# A minibinder against a bacterial DUF427 protein

A tryptophan sits in a loop just beyond a pair of adjacent cysteines, offering a broad aromatic surface at this site on a bacterial DUF427 domain-containing protein. The designs aimed at it were 87-residue minibinders. All structures and binding effects described here were computed, and none was measured in a laboratory.

Target sequence: MKAVRYGKVIADSDQTIIMEGNHYFPPVAVNRDFLEQSDFTTICCWKGEAHYYNIVVHSERNENAPWYCREPLEKTTNIRNYVAFWRGVKVE

Starting binder: GKPRVYHIPVKGFSVFIYLDGEEPKISPYAYSFEIKIKSEEEVKRISEIIRELLEKGKSPKEIEKKLKKLFKNGKKVKIVFEPKNAQ

Predicted complex (target, then binder):
Amino acid sequence: MKAVRYGKVIADSDQTIIMEGNHYFPPVAVNRDFLEQSDFTTICCWKGEAHYYNIVVHSERNENAPWYCREPLEKTTNIRNYVAFWRGVKVE
Amino acid sequence: GKPRVYHIPVKGFSVFIYLDGEEPKISPYAYSFEIKIKSEEEVKRISEIIRELLEKGKSPKEIEKKLKKLFKNGKKVKIVFEPKNAQ
């Protein structure tokens, strides 16, 4: 699987975990050169607190498109620090 | 403090529930509406209803009608359905 935005591969892995139709990429598969930390956070009632990045490629910016759980709840510990994408990121 | 925004990751949408604070920047393709809840404890039940109805193929508009009948009292919260594949 590849996560692509602005013509760049943001994450690439054949070992993603699929939950609720989302591919969760292992932390090592994510290209951090295109990411900055966001201060946005949310709560999922099943997975716990989610933290977000912004995707930055040259002058293009896609706020809060990647998310991950630092301390996932009991039933979803298998996705600890795995990164999922929304907001126009193509996962193919 | 604790985030006041809930995220419901489901197939086809990222669904957000905003309990308080600034109005978020909403995609032009998003479907959003308000309901009233008596307490934050109701968010888990609302999240379960949204997930279940989406799994049954209900539209955000149909879900709005259901939730507005069930959650009529208390503080306003905003529910936003963001399509995952919007350009």

Initially, the binder's first strand ran along target Thr42 and Ile43, its helix faced target Cys45 and Trp46, and its second and fourth strands met target Trp86. Each step edited the parent, meaning the best design so far. Edited residues always belong to the binder.

## The first strand and its neighbours

Step 1 combined Tyr6 to Ala with Glu82 to Gly, and predicted affinity was far lower. In the parent, Tyr6 in the first strand lay against target Ile43 and Cys45, while Glu82 in the fourth touched target Trp86. The variant could not be placed reliably. Both edits removed side-chain surface, so either may have been responsible.

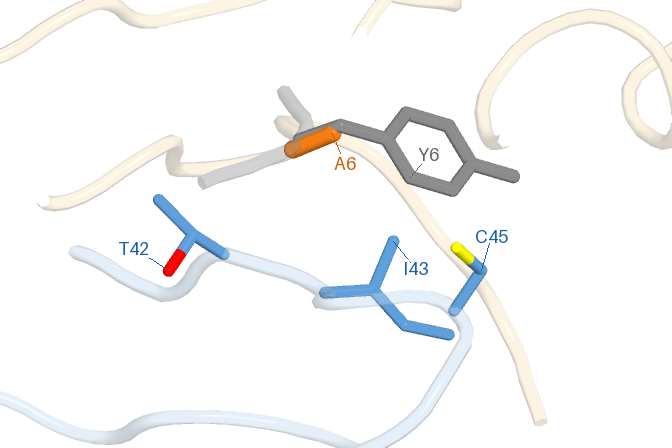
Binder Tyr6 to Ala beside target Thr42, Ile43 and Cys45, with the old side chain gray, the new one orange and target residues blue. Here and below, any dashes link polar atoms that lie close in one sampled model; the text follows the consensus of the predictions, so the two can differ.

Pro3 to Ser, Pro9 to Leu and Val43 to Ala, in step 2, ranked far worse. Pro3 had rested on target Thr41 through Ile43, Pro9 had met target Cys44 and Lys47, and helical Val43 had grazed target Cys45. No dependable arrangement emerged. Proline restrains the backbone, so these replacements may have loosened the first strand.

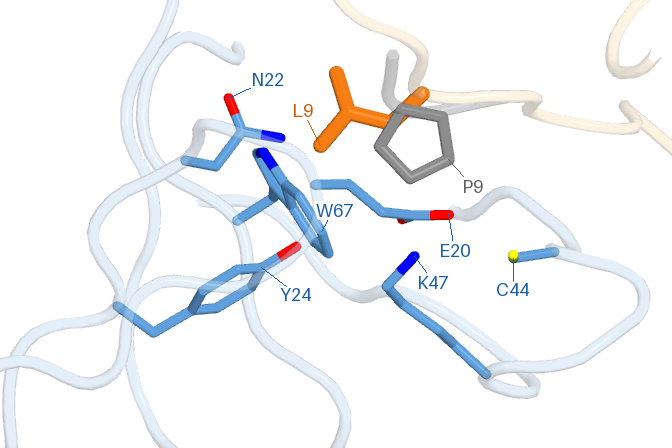
Binder Pro9 to Leu near target Asn22, Cys44, Lys47 and Trp67.

Step 3, Val5 to Thr with Ser47 to Val, was expected to reduce affinity. Thr5 kept its backbone hydrogen bond to target Ile43 and its contact with Thr42, but lost target Phe40. Threonine swaps a valine methyl for a hydroxyl, plausibly a poorer partner for that ring. On the helix, Val47 touched target Trp46 as serine had.

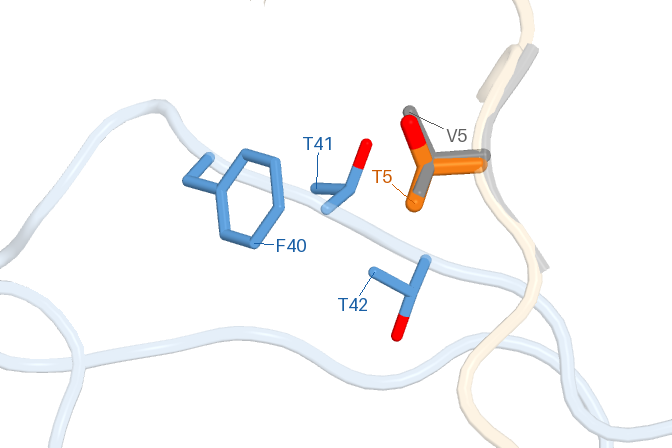
Binder Val5 to Thr beside target Phe40, Thr41 and Thr42.

Step 4 joined Pro3 to Arg, Val5 to Thr and Ser47 to Phe, and ranked worse. The old residues had contacted target Phe40 through Ile43 and Trp46, but the variant's placement was too uncertain to read new contacts. Crowding beside Trp46 was one possibility, and the polar edit at position 5 another.

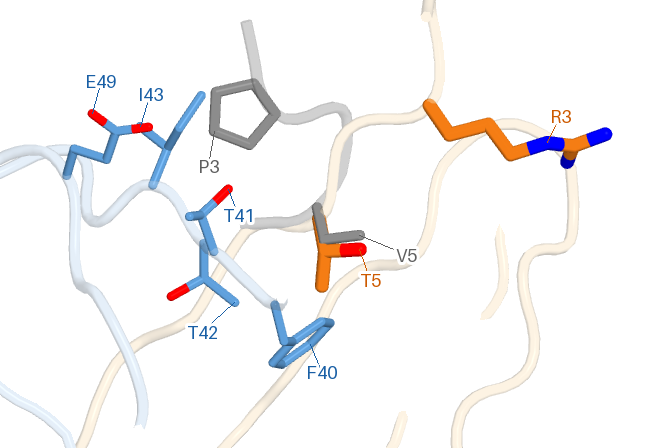
Binder Val5 to Thr and Pro3 to Arg near target Phe40, Thr41, Thr42 and Ile43.

With Arg4 to Lys and Val15 to Ala in step 5, predicted affinity was far higher, and this design became the parent. Neither old strand residue had a steady target contact, and of the new ones only Lys4 brushed target Ile43. Elsewhere, binder Pro9 left target Cys44, met Trp67 and formed a backbone hydrogen bond to Asn22. Binder Val10 reached target Glu20, while binder Pro3 withdrew from target Thr42 and Ile43. The benefit may have come from reseating the strand, though neither edit was tested alone.

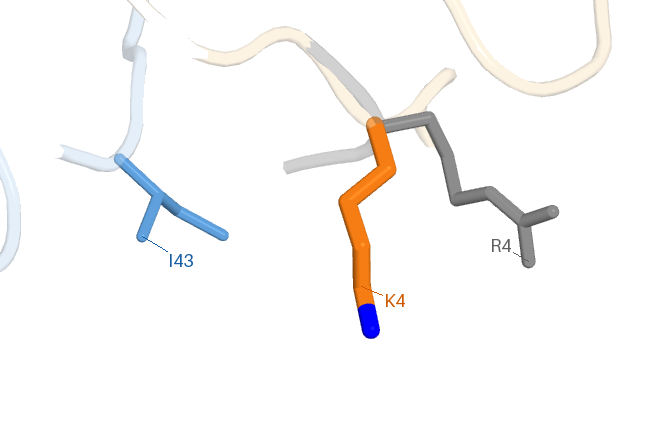
Binder Arg4 to Lys beside target Ile43.

## Around the target's tryptophans

Step 6, Lys44 to Tyr with Arg51 to Gln, was predicted to be severely damaging. On the helix, Tyr44 retained the contact with target Cys45. Gln51 still touched target Trp46 but, being neutral, could not keep arginine's salt bridge to target Glu20. Binder Val10 also left Glu20. Either loss might have contributed, as might the bulk of tyrosine.

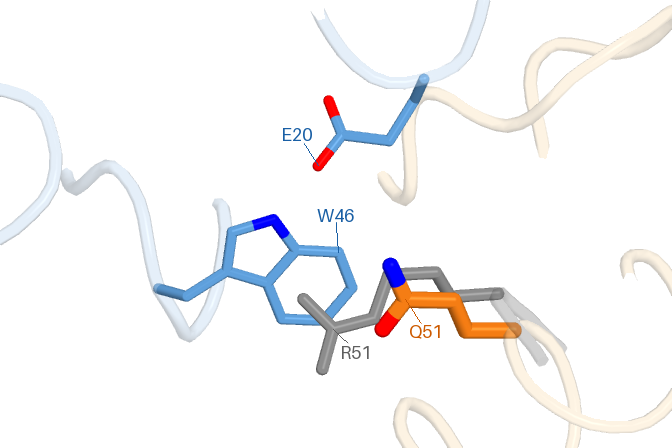
Binder Arg51 to Gln near target Glu20 and Trp46.

His7 to Arg and Phe13 to Tyr ranked worse in step 7. Arg7 preserved histidine's contacts with target Thr42 and Trp67 and its hydrogen bonds to Ile43 and Tyr52, and also reached Trp86. However, binder Val5 lost target Phe40 and binder Ser47 lost target Trp46, suggesting that the longer side chain disturbed the fit. Position 13, in the second strand, stayed clear of the target.

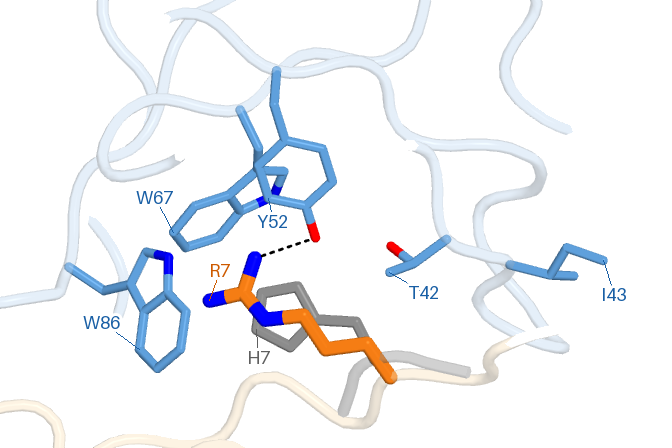
Binder His7 to Arg among target Thr42, Ile43, Tyr52, Trp67 and Trp86.

Predicted affinity was lower for step 8, which made His7 to Met, Lys11 to Arg and Ser47 to Gly. Methionine still lay against target Thr42 and Trp67 but lacked histidine's hydrogen bond to Tyr52. Arg11 kept its loop's backbone bond to target Glu20, while Gly47 only skimmed target Trp46. Binder Pro9 and Val10 also gave up the contacts acquired in step 5, leaving several possible causes.

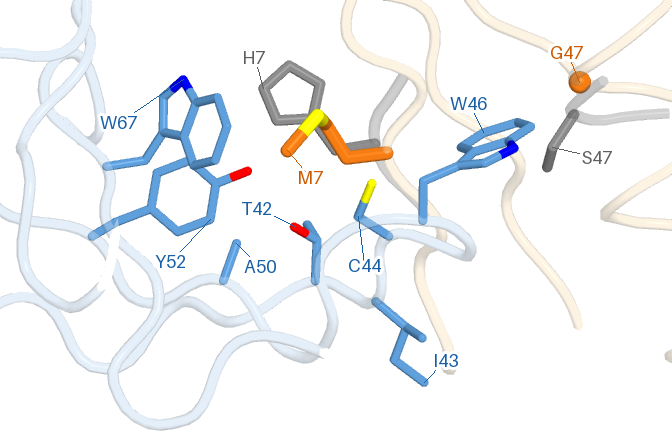
Binder His7 to Met and Ser47 to Gly near target Thr42, Trp46, Tyr52 and Trp67.

Step 9 paired Ser14 to Leu with Glu48 to Asp and was expected to reduce affinity. Leu14, in the second strand, touched target Trp86 as serine had, while the shorter Asp48 lost a faint helix contact with target Trp46. Despite gains elsewhere, binder Val5 left target Phe40, Ser47 left target Trp46, and Lys84 lost its hydrogen bond to target Gly21. The interface seemed to have shifted unfavorably.

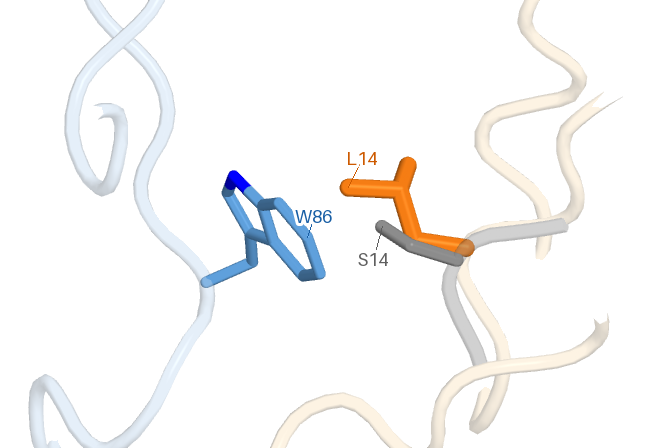
Binder Ser14 to Leu beside target Trp86.

## The helix face and the scaffold behind it

Gly21 to Ala, Tyr31 to His and Glu52 to Asp, in step 10, were predicted to be advantageous and were carried forward as the new parent. These loop, strand and helix positions had no steady target contact before or after. Binder Glu48 settled against target Trp46, while the salt bridge from binder Arg51 to target Glu20 disappeared. The effect was presumably indirect, and that bridge appeared dispensable, which weakened it as an explanation for step 6.

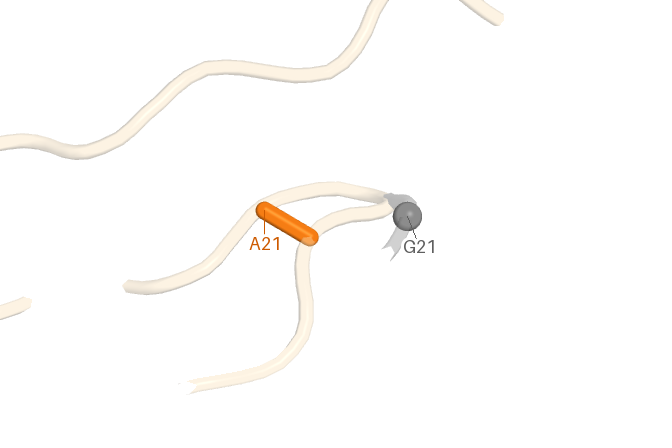
Binder Gly21 to Ala, with no target residue near enough to draw.

Step 11, Lys44 to Arg with Ser47 to Leu, ranked far worse. Arg44 kept its contact with target Cys45 and added a hydrogen bond to that residue's backbone, while Leu47 touched Cys45 as well as Trp46. Yet binder Val10 lost target Glu20, and Lys84 lost its bond to target Gly21. Extra bulk on the helix may have pushed other parts out of position.

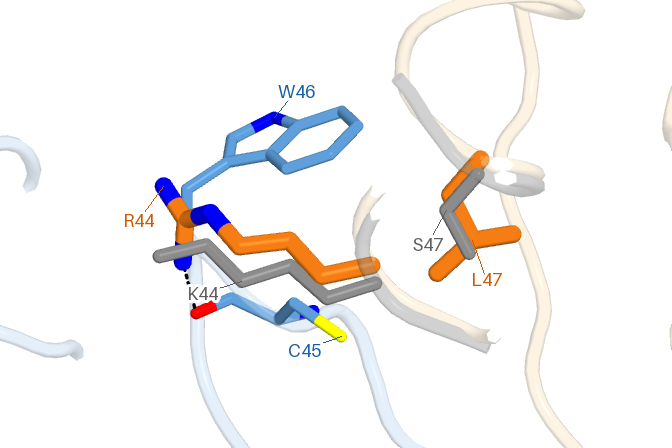
Binder Ser47 to Leu and Lys44 to Arg beside target Cys45 and Trp46.

Lys2 to Pro and Lys76 to Leu were predicted to be tolerated in step 12, ranking level with the parent, which was retained. Neither the N-terminal position nor the fourth-strand position engaged the target before or after, consistent with their charges mattering little.

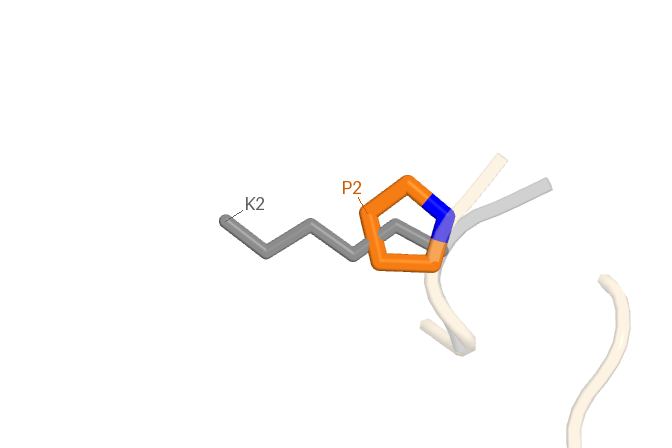
Binder Lys2 to Pro, with no target residue close by.

Step 13 combined Lys2 to Pro with Glu34 to Asn, and predicted affinity was far lower. Both positions, the latter in the third strand, remained out of contact. Binder Lys4 lost target Ile43 and binder Phe16 gained target Thr42, but these small changes did not explain so large a drop.

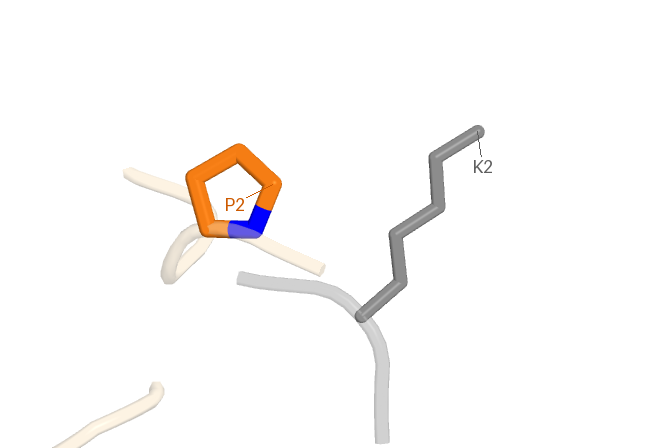
Binder Lys2 to Pro, with the old binder overlaid on the new pose and no target residue in range.

Lys2 to Pro, Phe13 to Tyr and Glu34 to Asn left predicted affinity essentially unchanged in step 14, and the parent stayed. None of these positions held the target. Only tyrosine's hydroxyl distinguished this design from step 13, a recovery the contacts did not explain. The result also made His7 to Arg the likelier cause of the decline in step 7.

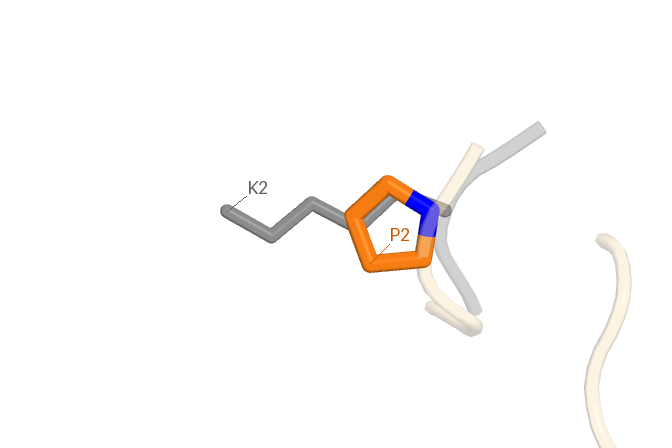
Binder Lys2 to Pro, with no target residue within drawing distance.

In step 15, Glu34 to Asn with Lys36 to Pro ranked about the same and was not adopted. Both third-strand positions lacked steady target contacts throughout. Asn34 was therefore not consistently harmful, another reason to read step 13 cautiously.

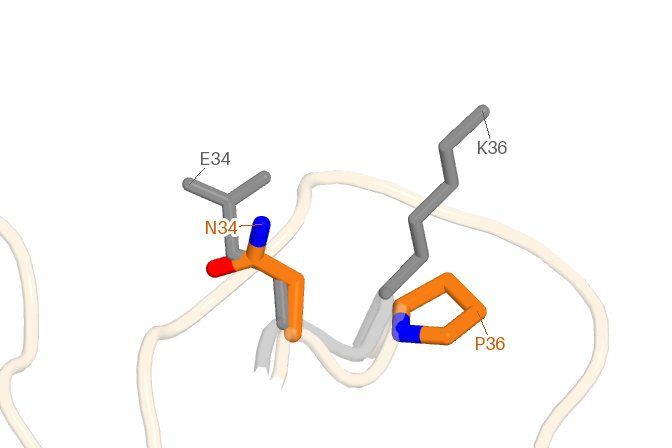
Binder Glu34 to Asn and Lys36 to Pro, with no target residue nearby.

Step 16 made Lys44 to Ile, Glu48 to Tyr and Glu55 to Tyr, which were predicted to be tolerated but were not kept. Ile44 and Tyr48 maintained the helix's contacts with target Cys45 and Trp46, respectively, and Tyr55 lay against target Glu20, which glutamate had only grazed. More hydrophobic surface here brought no net predicted gain.

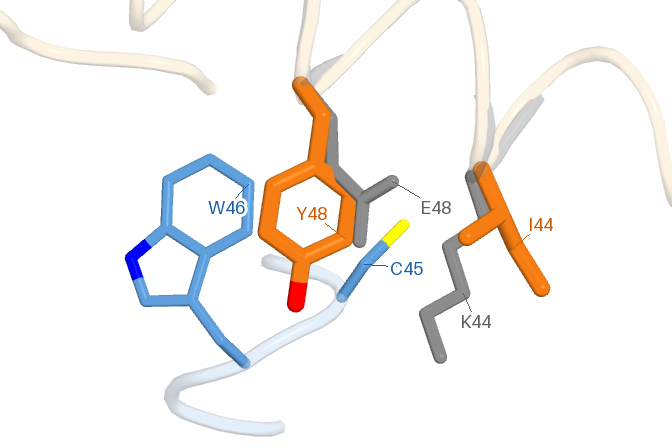
Binder Lys44 to Ile and Glu48 to Tyr beside target Cys45 and Trp46.

## The whole interface

The best design came from step 10 and carried Arg4 to Lys, Val15 to Ala, Gly21 to Ala, Tyr31 to His and Glu52 to Asp. It ranked far better than the start, with a confidently modelled interface.

Final binder: GKPKVYHIPVKGFSAFIYLDAEEPKISPYAHSFEIKIKSEEEVKRISEIIRDLLEKGKSPKEIEKKLKKLFKNGKKVKIVFEPKNAQ

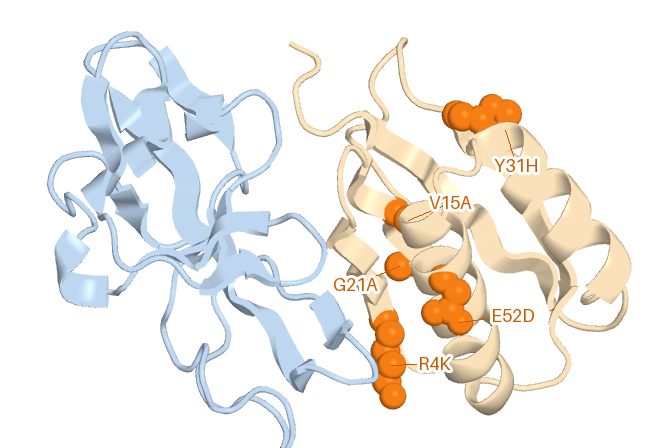
The final complex, with the target pale blue, the binder pale orange and side chains that differ from the start as orange spheres.

Because edits came in groups, preferences at individual positions remained inferences. The predictions favored a first strand paired with the backbone of target Ile43, with nonpolar Val5 against target Phe40 and aromatic Tyr6 over target Ile43 and Cys45. They also favored compact His7, which both touched target Trp67 and hydrogen-bonded to Tyr52. Binder Pro9, Val10 and Lys11 continued the interface across target Asn22 and Glu20.

Beside target Trp46, the models preferred a small serine at binder position 47, flanked by Ile8, Glu48 and Arg51. Target Trp86 was covered by binder Ser14, Phe16, Glu82 and Lys84, the last also hydrogen-bonding to target Gly21, Asn22, Arg87 and Gly88. The predictions argued against trimming Tyr6 and Glu82 together, replacing the prolines at 3 and 9 together, making position 5 polar, lengthening position 7 or enlarging positions 14 and 47. They favored keeping this interface intact and tuning the residues around and behind it.